User: Here is the target, calpastatin from Pseudomonadota: MGDLRRFVEAQAPVYATALAELKAGHKQSHWMWFVFPQLKALGRSSMAQFYGLHDLIEAHSYWSHPVLGPRLKECVLAVLEVPSKTAHEIFGSPDDLKFCSCLTLFEQVSPDECFGVALERFYGGRRDEKTMALSEDRPTR

And here is the starting design, a minibinder of 75 residues: DEDEFELIMLKFDLPPHLKILNKNYKKLASGGPNSKKNKKIIKQIKRKIKYIADLIKLIIKIEKKIKKKKKKKKQ

A model of the two together, with the target as the first chain:
Amino acid sequence: MGDLRRFVEAQAPVYATALAELKAGHKQSHWMWFVFPQLKALGRSSMAQFYGLHDLIEAHSYWSHPVLGPRLKECVLAVLEVPSKTAHEIFGSPDDLKFCSCLTLFEQVSPDECFGVALERFYGGRRDEKTMALSEDRPTR
Amino acid sequence: DEDEFELIMLKFDLPPHLKILNKNYKKLASGGPNSKKNKKIIKQIKRKIKYIADLIKLIIKIEKKIKKKKKKKKQ
């Protein structure tokens, strides 16, 4: 299992700013890697590797974390409250793609939460295929 | 250029963590390191030091990658 403290520490000085930018519907500063995490395997950059989640087990631990889970939900709900903007208008490129990957991953962790609603609204119900493949890759018996 | 962009972002990220570390250090109360309040603050300091160390290691790794790319271009 990965060490989730990297997310708590990364967010500490910037979370309030990140949430304010999301509520305003315009991401202006850099926090994507550790506010909306994705699977490590999706990226090759040093930051993608440092902040990437190893697998669904770590994603579940992130969601179950008493600070990180509620913050992720709060951030997704804040984005959902933004009227009349696309994910690209809110996040820009390529962070709009990272938001999709994050939503796809956490929908698999908690299917009855806000993640599916956000995928429907911002991506027409499309899921990130790479995340689906990496998450659903199970050995047959 | 992805490496150069990430290096800039990490160098921008580091000072706020140094400020948090200093703030936590100043919170150490007169009760000494064995007080319940100071034990909690010391734990927070240790966690922040670990994270700062990890960021510095990441910065050094990226600097080495950039230097390696520049040598290959000159060859």

How does it sit on the target?

Expert: None of these binders has been made or tested, so structures and outcomes alike are computed rather than measured. The binder lays two helices against the target.

On helix 1, Glu2 touches target Ser45, while Glu6 hydrogen-bonds to that serine and to the backbone of target Ser46 and Met47. Glu6 and Leu10 both rest against that methionine. Met9 and Asp13 meet target His30, and Pro16, His17 and Ile20 gather around target Pro13.

On helix 2, Arg47 lies by target Arg5, Lys48 pairs with target Glu9, and the binder's Tyr51 covers target Arg6, Glu9 and Ala10. Further along, Asp54 and Leu58 touch target Phe50, and Leu58, Ile62 and Lys65 meet target Ser46.

User: Estimate whether the binder replacement Asp54Ala improves, impairs, or maintains binding.

Expert: It likely impairs binding, by the prediction, so the starting design remains the running best. Both aspartate and alanine touch target Phe50 from helix 2. The smaller alanine may cover less of the ring, but the contacts don't clearly explain the loss.

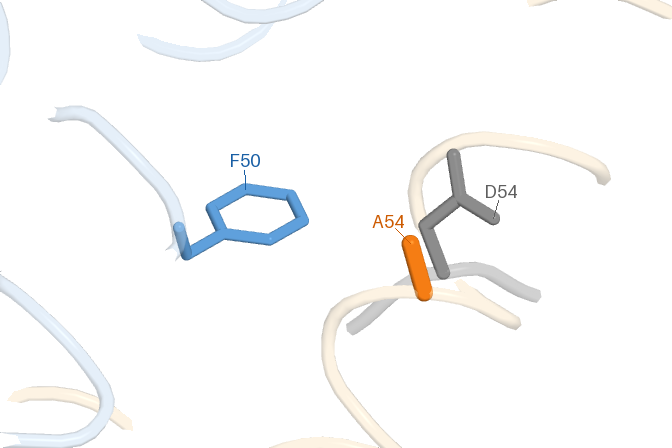
Asp54Ala beside target Phe50, with the old side chain gray, the new one orange and the target's residues blue. Dashes in these pictures mark polar contacts in a single prediction; the text goes by what most predictions agree on, which may be fewer bonds.

User: Is binding gained or reduced with Lys48Ser?

Expert: Predicted binding is greatly reduced. Lys48 forms a salt bridge with target Glu9 and hydrogen-bonds to its backbone, whereas the serine variant cannot be placed reliably. A short, uncharged side chain probably can't supply that link, and lysine stays.

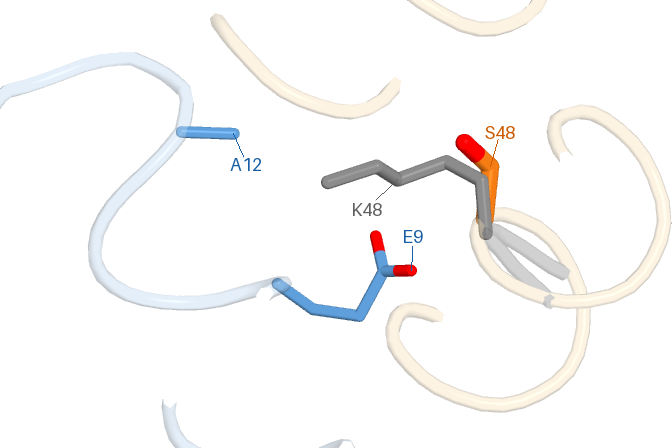
Lys48Ser, overlaid on the earlier design's pose, with target Glu9 and Ala12.

User: What is your verdict on Asp13His: a help, a hindrance, or neither for binding?

Expert: A help, as modelled. Asp13, on helix 1, hydrogen-bonds to target His30, and histidine bonds to the backbone of that same loop residue. Nearby, binder Phe5 gains contact with target His30 and Trp33, and binder Met9 also reaches the tryptophan. This suggests the helix settles more closely against an aromatic patch. Asp13His joins the running best.

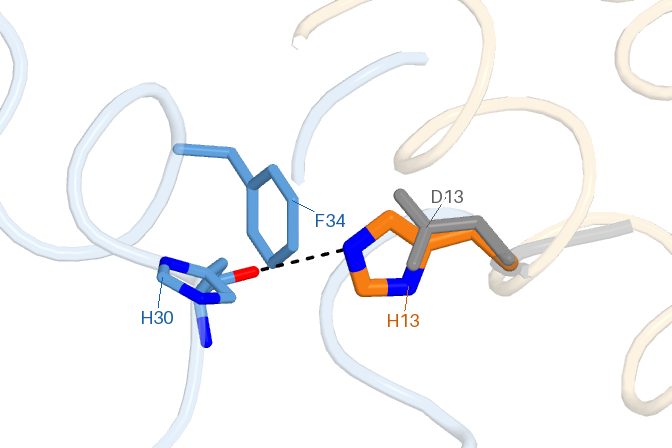
Asp13His with target His30 and Phe34.

User: Does the Glu6Ile + Leu55Trp + Lys61Gln variant bind more tightly than the running best does?

Expert: No, it is predicted to bind far less tightly, with no dependable placement, and is dropped. Isoleucine cannot make Glu6's hydrogen bonds to target Ser45 and the backbone of target Ser46 and Met47. Leu55 and Lys61 only graze target Tyr51 and Ser46, respectively. The lost bonds are a plausible cause, but so is the tryptophan's bulk, and this variant doesn't separate the three replacements.

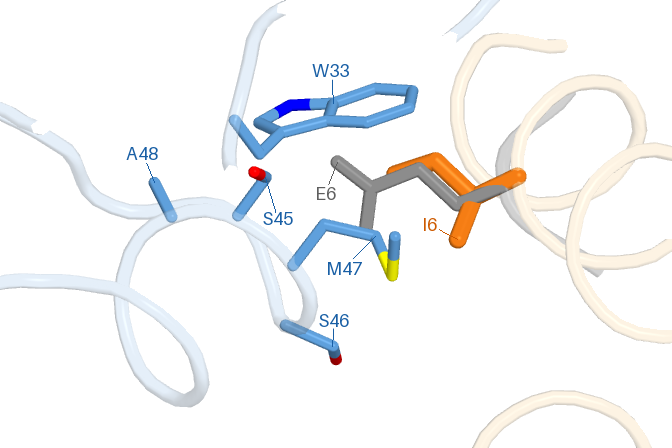
Glu6Ile with target Trp33, Ser45, Ser46 and Met47.

User: Is the Tyr51Phe variant better, worse, or the same as the running best for binding?

Expert: Better, in the prediction. Removing the hydroxyl costs a hydrogen bond to the target's own Tyr51, but the ring stays against target Arg6, Glu9 and Ala10 and now meets target Phe50. Binder His13 also gains target Phe34, and binder His17 gains target Ala10. Close nonpolar packing seems worth more here than that hydrogen bond. Phe51 is carried forward with His13.

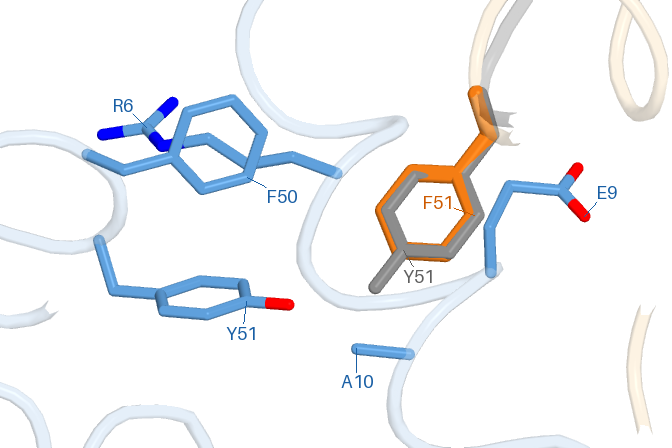
Binder Tyr51Phe with target Arg6, Glu9, Ala10, Phe50 and Tyr51.

User: Would you expect Lys43Gln to improve, impair, or maintain binding?

Expert: It is expected to maintain it. Neither side chain at this helix 2 position keeps a lasting contact with the target, which probably explains why removing the charge matters little. The running best keeps Lys43.

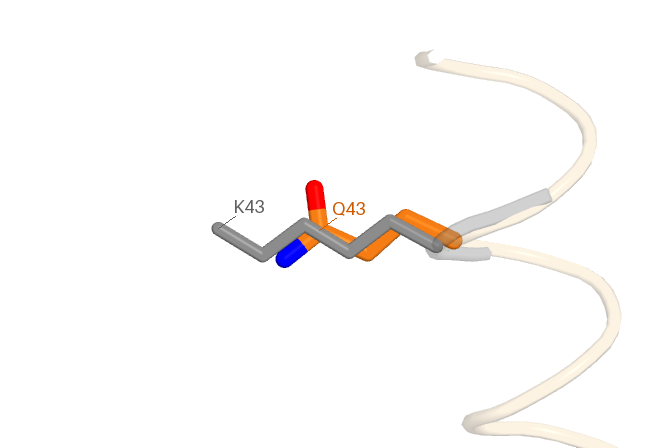
Lys43Gln, with no target residue near enough to draw.

User: Does Leu58Tyr bring a gain or a reduction in binding?

Expert: A large predicted reduction. Leu58 sits against target Ser46 and Phe50, and with tyrosine no convincing complex emerges. The long, rigid ring may fit poorly where a compact, branched side chain lies. Leucine stays.

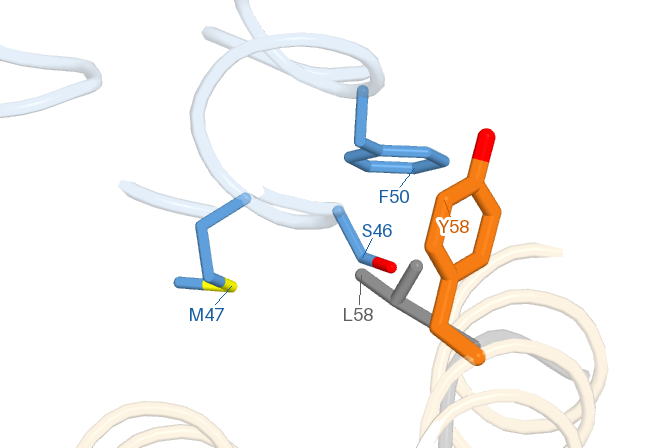
Leu58Tyr with target Ser46, Met47 and Phe50.

User: Is Arg47Asp a help, a hindrance, or neither?

Expert: Neither, really, for computed binding. Arg47 touches target Arg5, putting two positive charges close together. Aspartate turns that into a salt bridge, but brings its negative charge near target Glu9. The attraction and the new repulsion may offset each other, and the running best is unchanged.

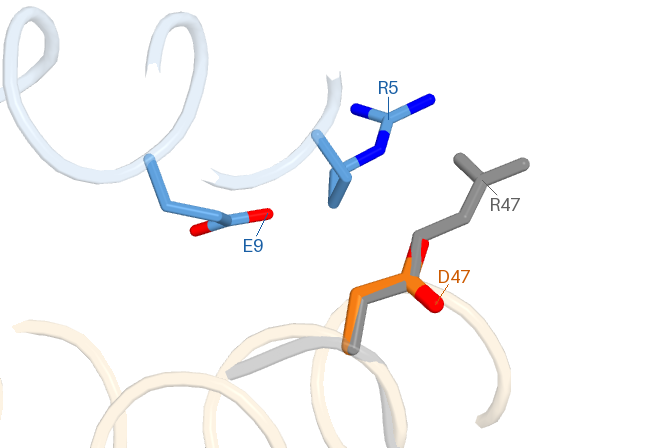
Arg47Asp with target Arg5 and Glu9.

User: Does the Leu58Lys variant hold the target more tightly than the running best?

Expert: No, much less tightly by the prediction, and its position on the target becomes uncertain. Lysine puts a flexible, charged side chain where leucine meets target Ser46 and Phe50. Taken with the tyrosine result, this suggests a site suited to a compact nonpolar group. Leu58 is kept.

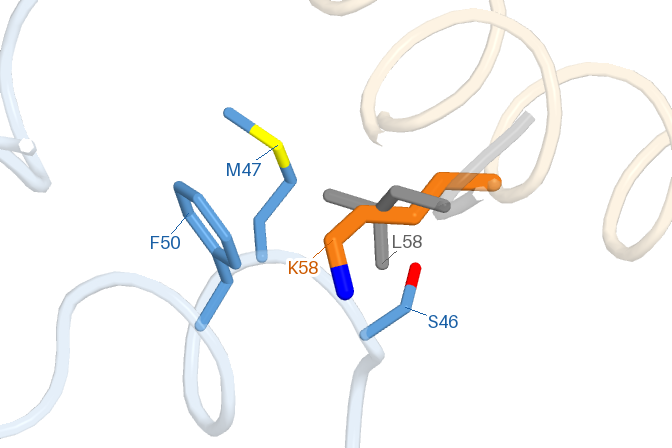
Leu58Lys with target Ser46, Met47 and Phe50.

User: For binding, is Phe51Trp better, worse, or the same?

Expert: Far worse, as computed. Phe51 nestles among target Arg6, Glu9, Ala10 and Phe50, while the tryptophan variant has no trustworthy docked arrangement. The double ring is probably too large for that space, so phenylalanine remains.

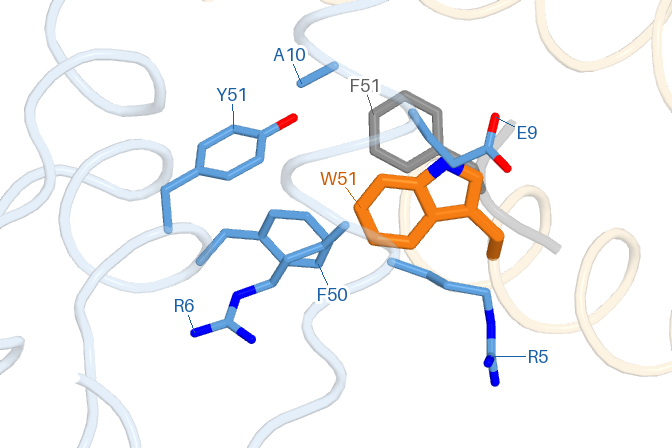
Phe51Trp with target Arg6, Glu9, Ala10 and Phe50.

User: Estimate whether His17Trp + Phe51Met + Lys61Gln improves, impairs, or maintains binding.

Expert: It is predicted to impair binding severely, leaving the fit unresolved, and none of the three is kept. In the running best, His17 touches target Ala10 and Pro13, Phe51 fills the site beside target Phe50, and Lys61 just brushes target Ser46. Added bulk at 17 or the missing ring at 51 could be responsible, but neither can be singled out.

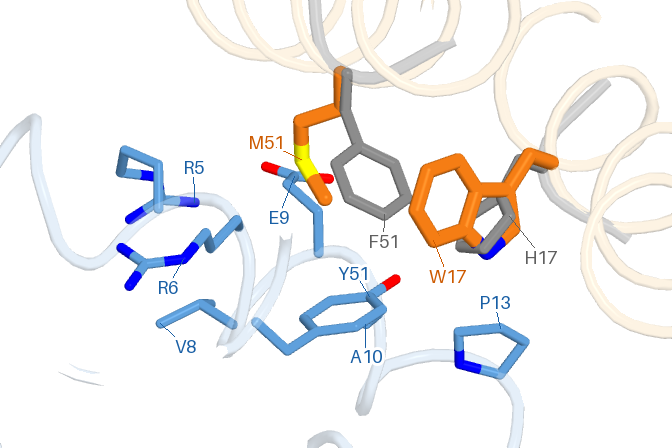
Phe51Met + His17Trp, overlaid on the earlier design's pose, with target Arg6, Glu9, Ala10 and Pro13.

User: Is binding gained or reduced with Phe51Asp?

Expert: Sharply reduced, in the prediction, with no clear binding mode. Aspartate takes away the ring that lies on target Ala10 and Phe50 and would put a negative charge near target Glu9. Both changes probably hurt, and Phe51 stays.

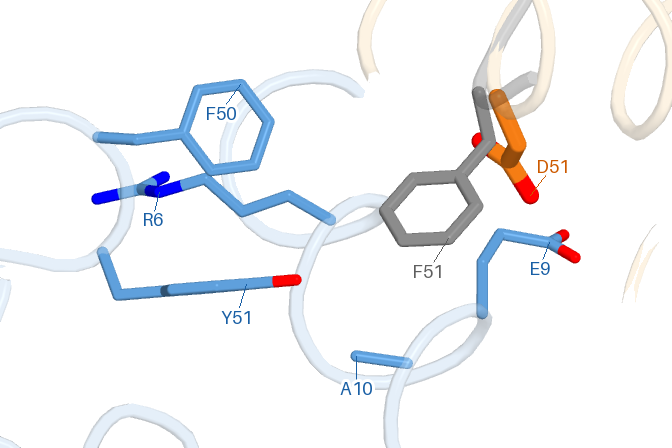
Phe51Asp, overlaid on the earlier design's pose, with target Arg6, Glu9, Ala10 and Phe50.

User: Your verdict on Phe51Leu: a help, a hindrance, or neither?

Expert: A major hindrance to predicted binding, and the variant finds no reliable seat. Leucine is nonpolar too, so that property alone seems insufficient. The surface formed by target Arg6, Glu9, Ala10 and Phe50 appears to suit a flat, six-membered ring, which phenylalanine and tyrosine share. The running best keeps Phe51.

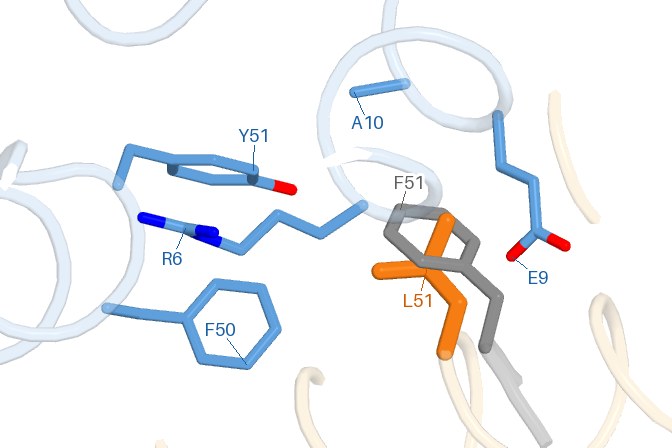
Phe51Leu with target Arg6, Glu9, Ala10 and Phe50.

User: Does Glu2Lys + Met9Trp + Ile20Trp bind more tightly than the running best does?

Expert: No, it is expected to bind far less tightly, and is set aside. All three replacements alter helix 1 contacts: Glu2 with target Ser45, Met9 with target His30 and Trp33, and Ile20 with target Pro13. Two tryptophans may crowd this face, or the charge reversal may matter. The modelled complex is too uncertain to tell.

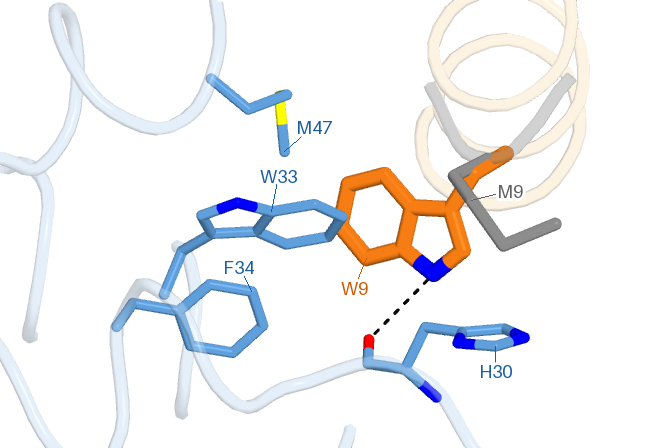
Met9Trp with target His30, Trp33, Phe34 and Met47.

User: Is the Lys48Arg variant better, worse, or the same for binding?

Expert: Much worse, as modelled, so Lys48 stays. Arginine keeps the salt bridge with target Glu9, and also lies against that residue and hydrogen-bonds to its backbone. On the other helix, binder Phe5 loses contact with target Trp33. The larger side chain might shift the binder, but these contacts don't account for so large a loss.

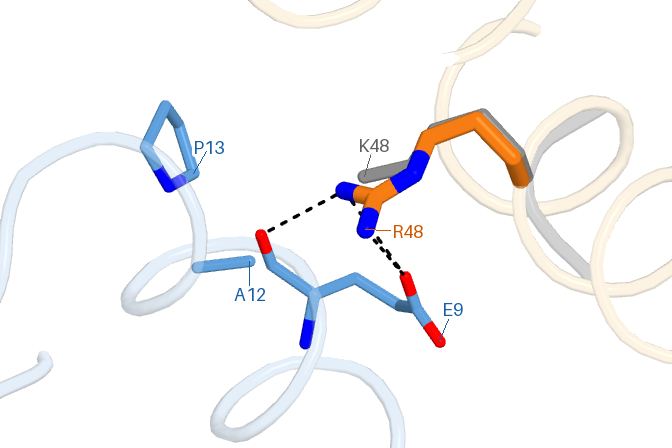
Lys48Arg with target Glu9, Ala12 and Pro13.

User: Is Phe5Gln likely to improve, impair, or maintain binding?

Expert: It likely maintains it, going by the prediction. Phe5 rests on target His30 and Trp33, whereas glutamine makes no consistent contact. The ring apparently contributes little despite touching the target. The running best still carries Phe5.

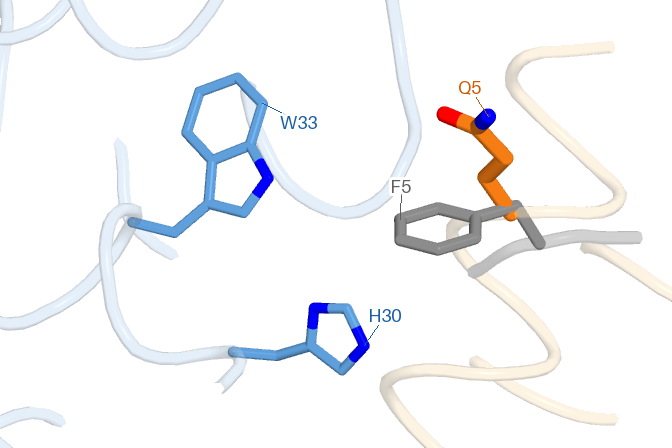
Phe5Gln with target His30 and Trp33.

User: With Met9Ala + Phe12Glu + Arg47Asp, is binding gained or reduced?

Expert: Predicted binding is gained, and all three enter the running best. Ala9 still touches target His30 and Trp33, as methionine does. Phe12 has no stable contact, but Glu12 hydrogen-bonds to target His30. Asp47 removes the like-charge pairing and contact with target Arg5, though it sits near negative target Glu9. Since Arg47Asp alone changes little, the helix 1 pair may drive the gain, but no single replacement can take the credit.

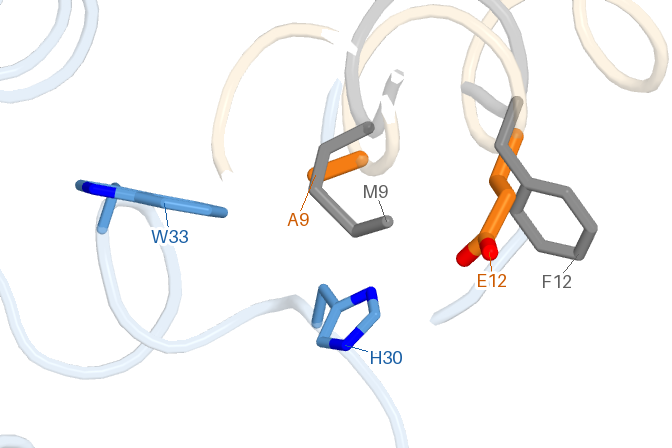
Met9Ala + Phe12Glu with target His30 and Trp33.

User: Would you call Phe5Tyr + Lys50Ala + Lys61Glu a help, a hindrance, or neither?

Expert: Neither, as computed binding is about the same. Tyr5 keeps phenylalanine's contacts with target His30 and Trp33, and binder position 50 has no regular partner either way. Glu61 hydrogen-bonds to target Ser46, which lysine only skims, and binder Asp47 gains a salt bridge with target Arg5. Such polar contacts may do little more than replace interactions with water. The running best stands.

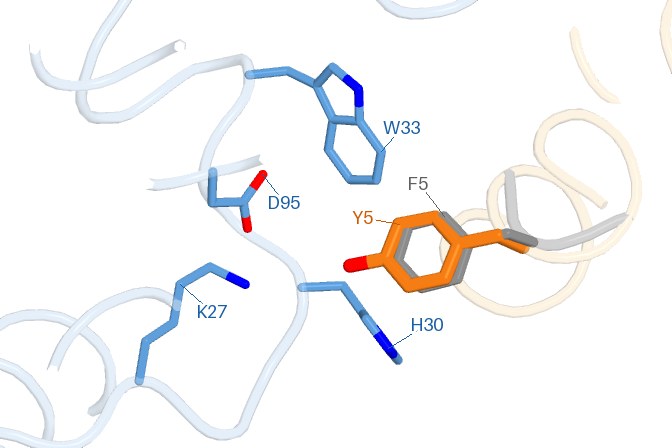
Phe5Tyr with target Lys27, His30, Trp33 and Asp95.

User: Which design is best overall, and what does this target want from a binder?

Expert: The best carries Met9Ala + Phe12Glu + Asp13His + Arg47Asp + Tyr51Phe. It is predicted to bind far better than the start, and its interface is modelled with confidence.

Its sequence is: DEDEFELIALKEHLPPHLKILNKNYKKLASGGPNSKKNKKIIKQIKDKIKFIADLIKLIIKIEKKIKKKKKKKKQ

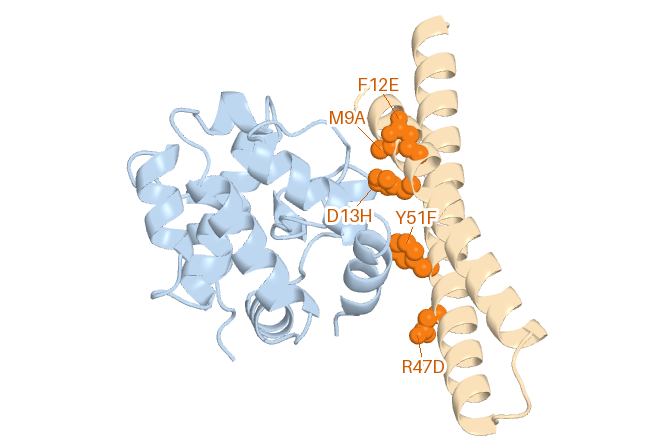
The whole final complex, with the target pale blue, the binder pale orange and side chains that differ from the start as orange spheres.

On helix 2, the predictions favor phenylalanine at 51, set among target Arg6, Glu9, Ala10 and Phe50, with tyrosine a weaker option. They also favor lysine at 48 to pair with target Glu9, leucine at 58 against target Ser46 and Phe50, and aspartate over alanine at 54.

On helix 1, they favor histidine at 13, bonded to the backbone of target His30 and resting on target Trp33 and Phe34. A small residue at 9 and a hydrogen-bonding glutamate at 12 look suitable, as does keeping Glu6 by target Ser45 and His17 and Ile20 around target Pro13, though that evidence comes only from combined replacements. Binder positions 5, 43 and 47 appear more tolerant.

The predictions argue against tryptophan, leucine or aspartate at 51, tyrosine or lysine at 58, and serine or even arginine at 48. At these positions they favor a side chain of the right size and shape as well as the right charge or polarity.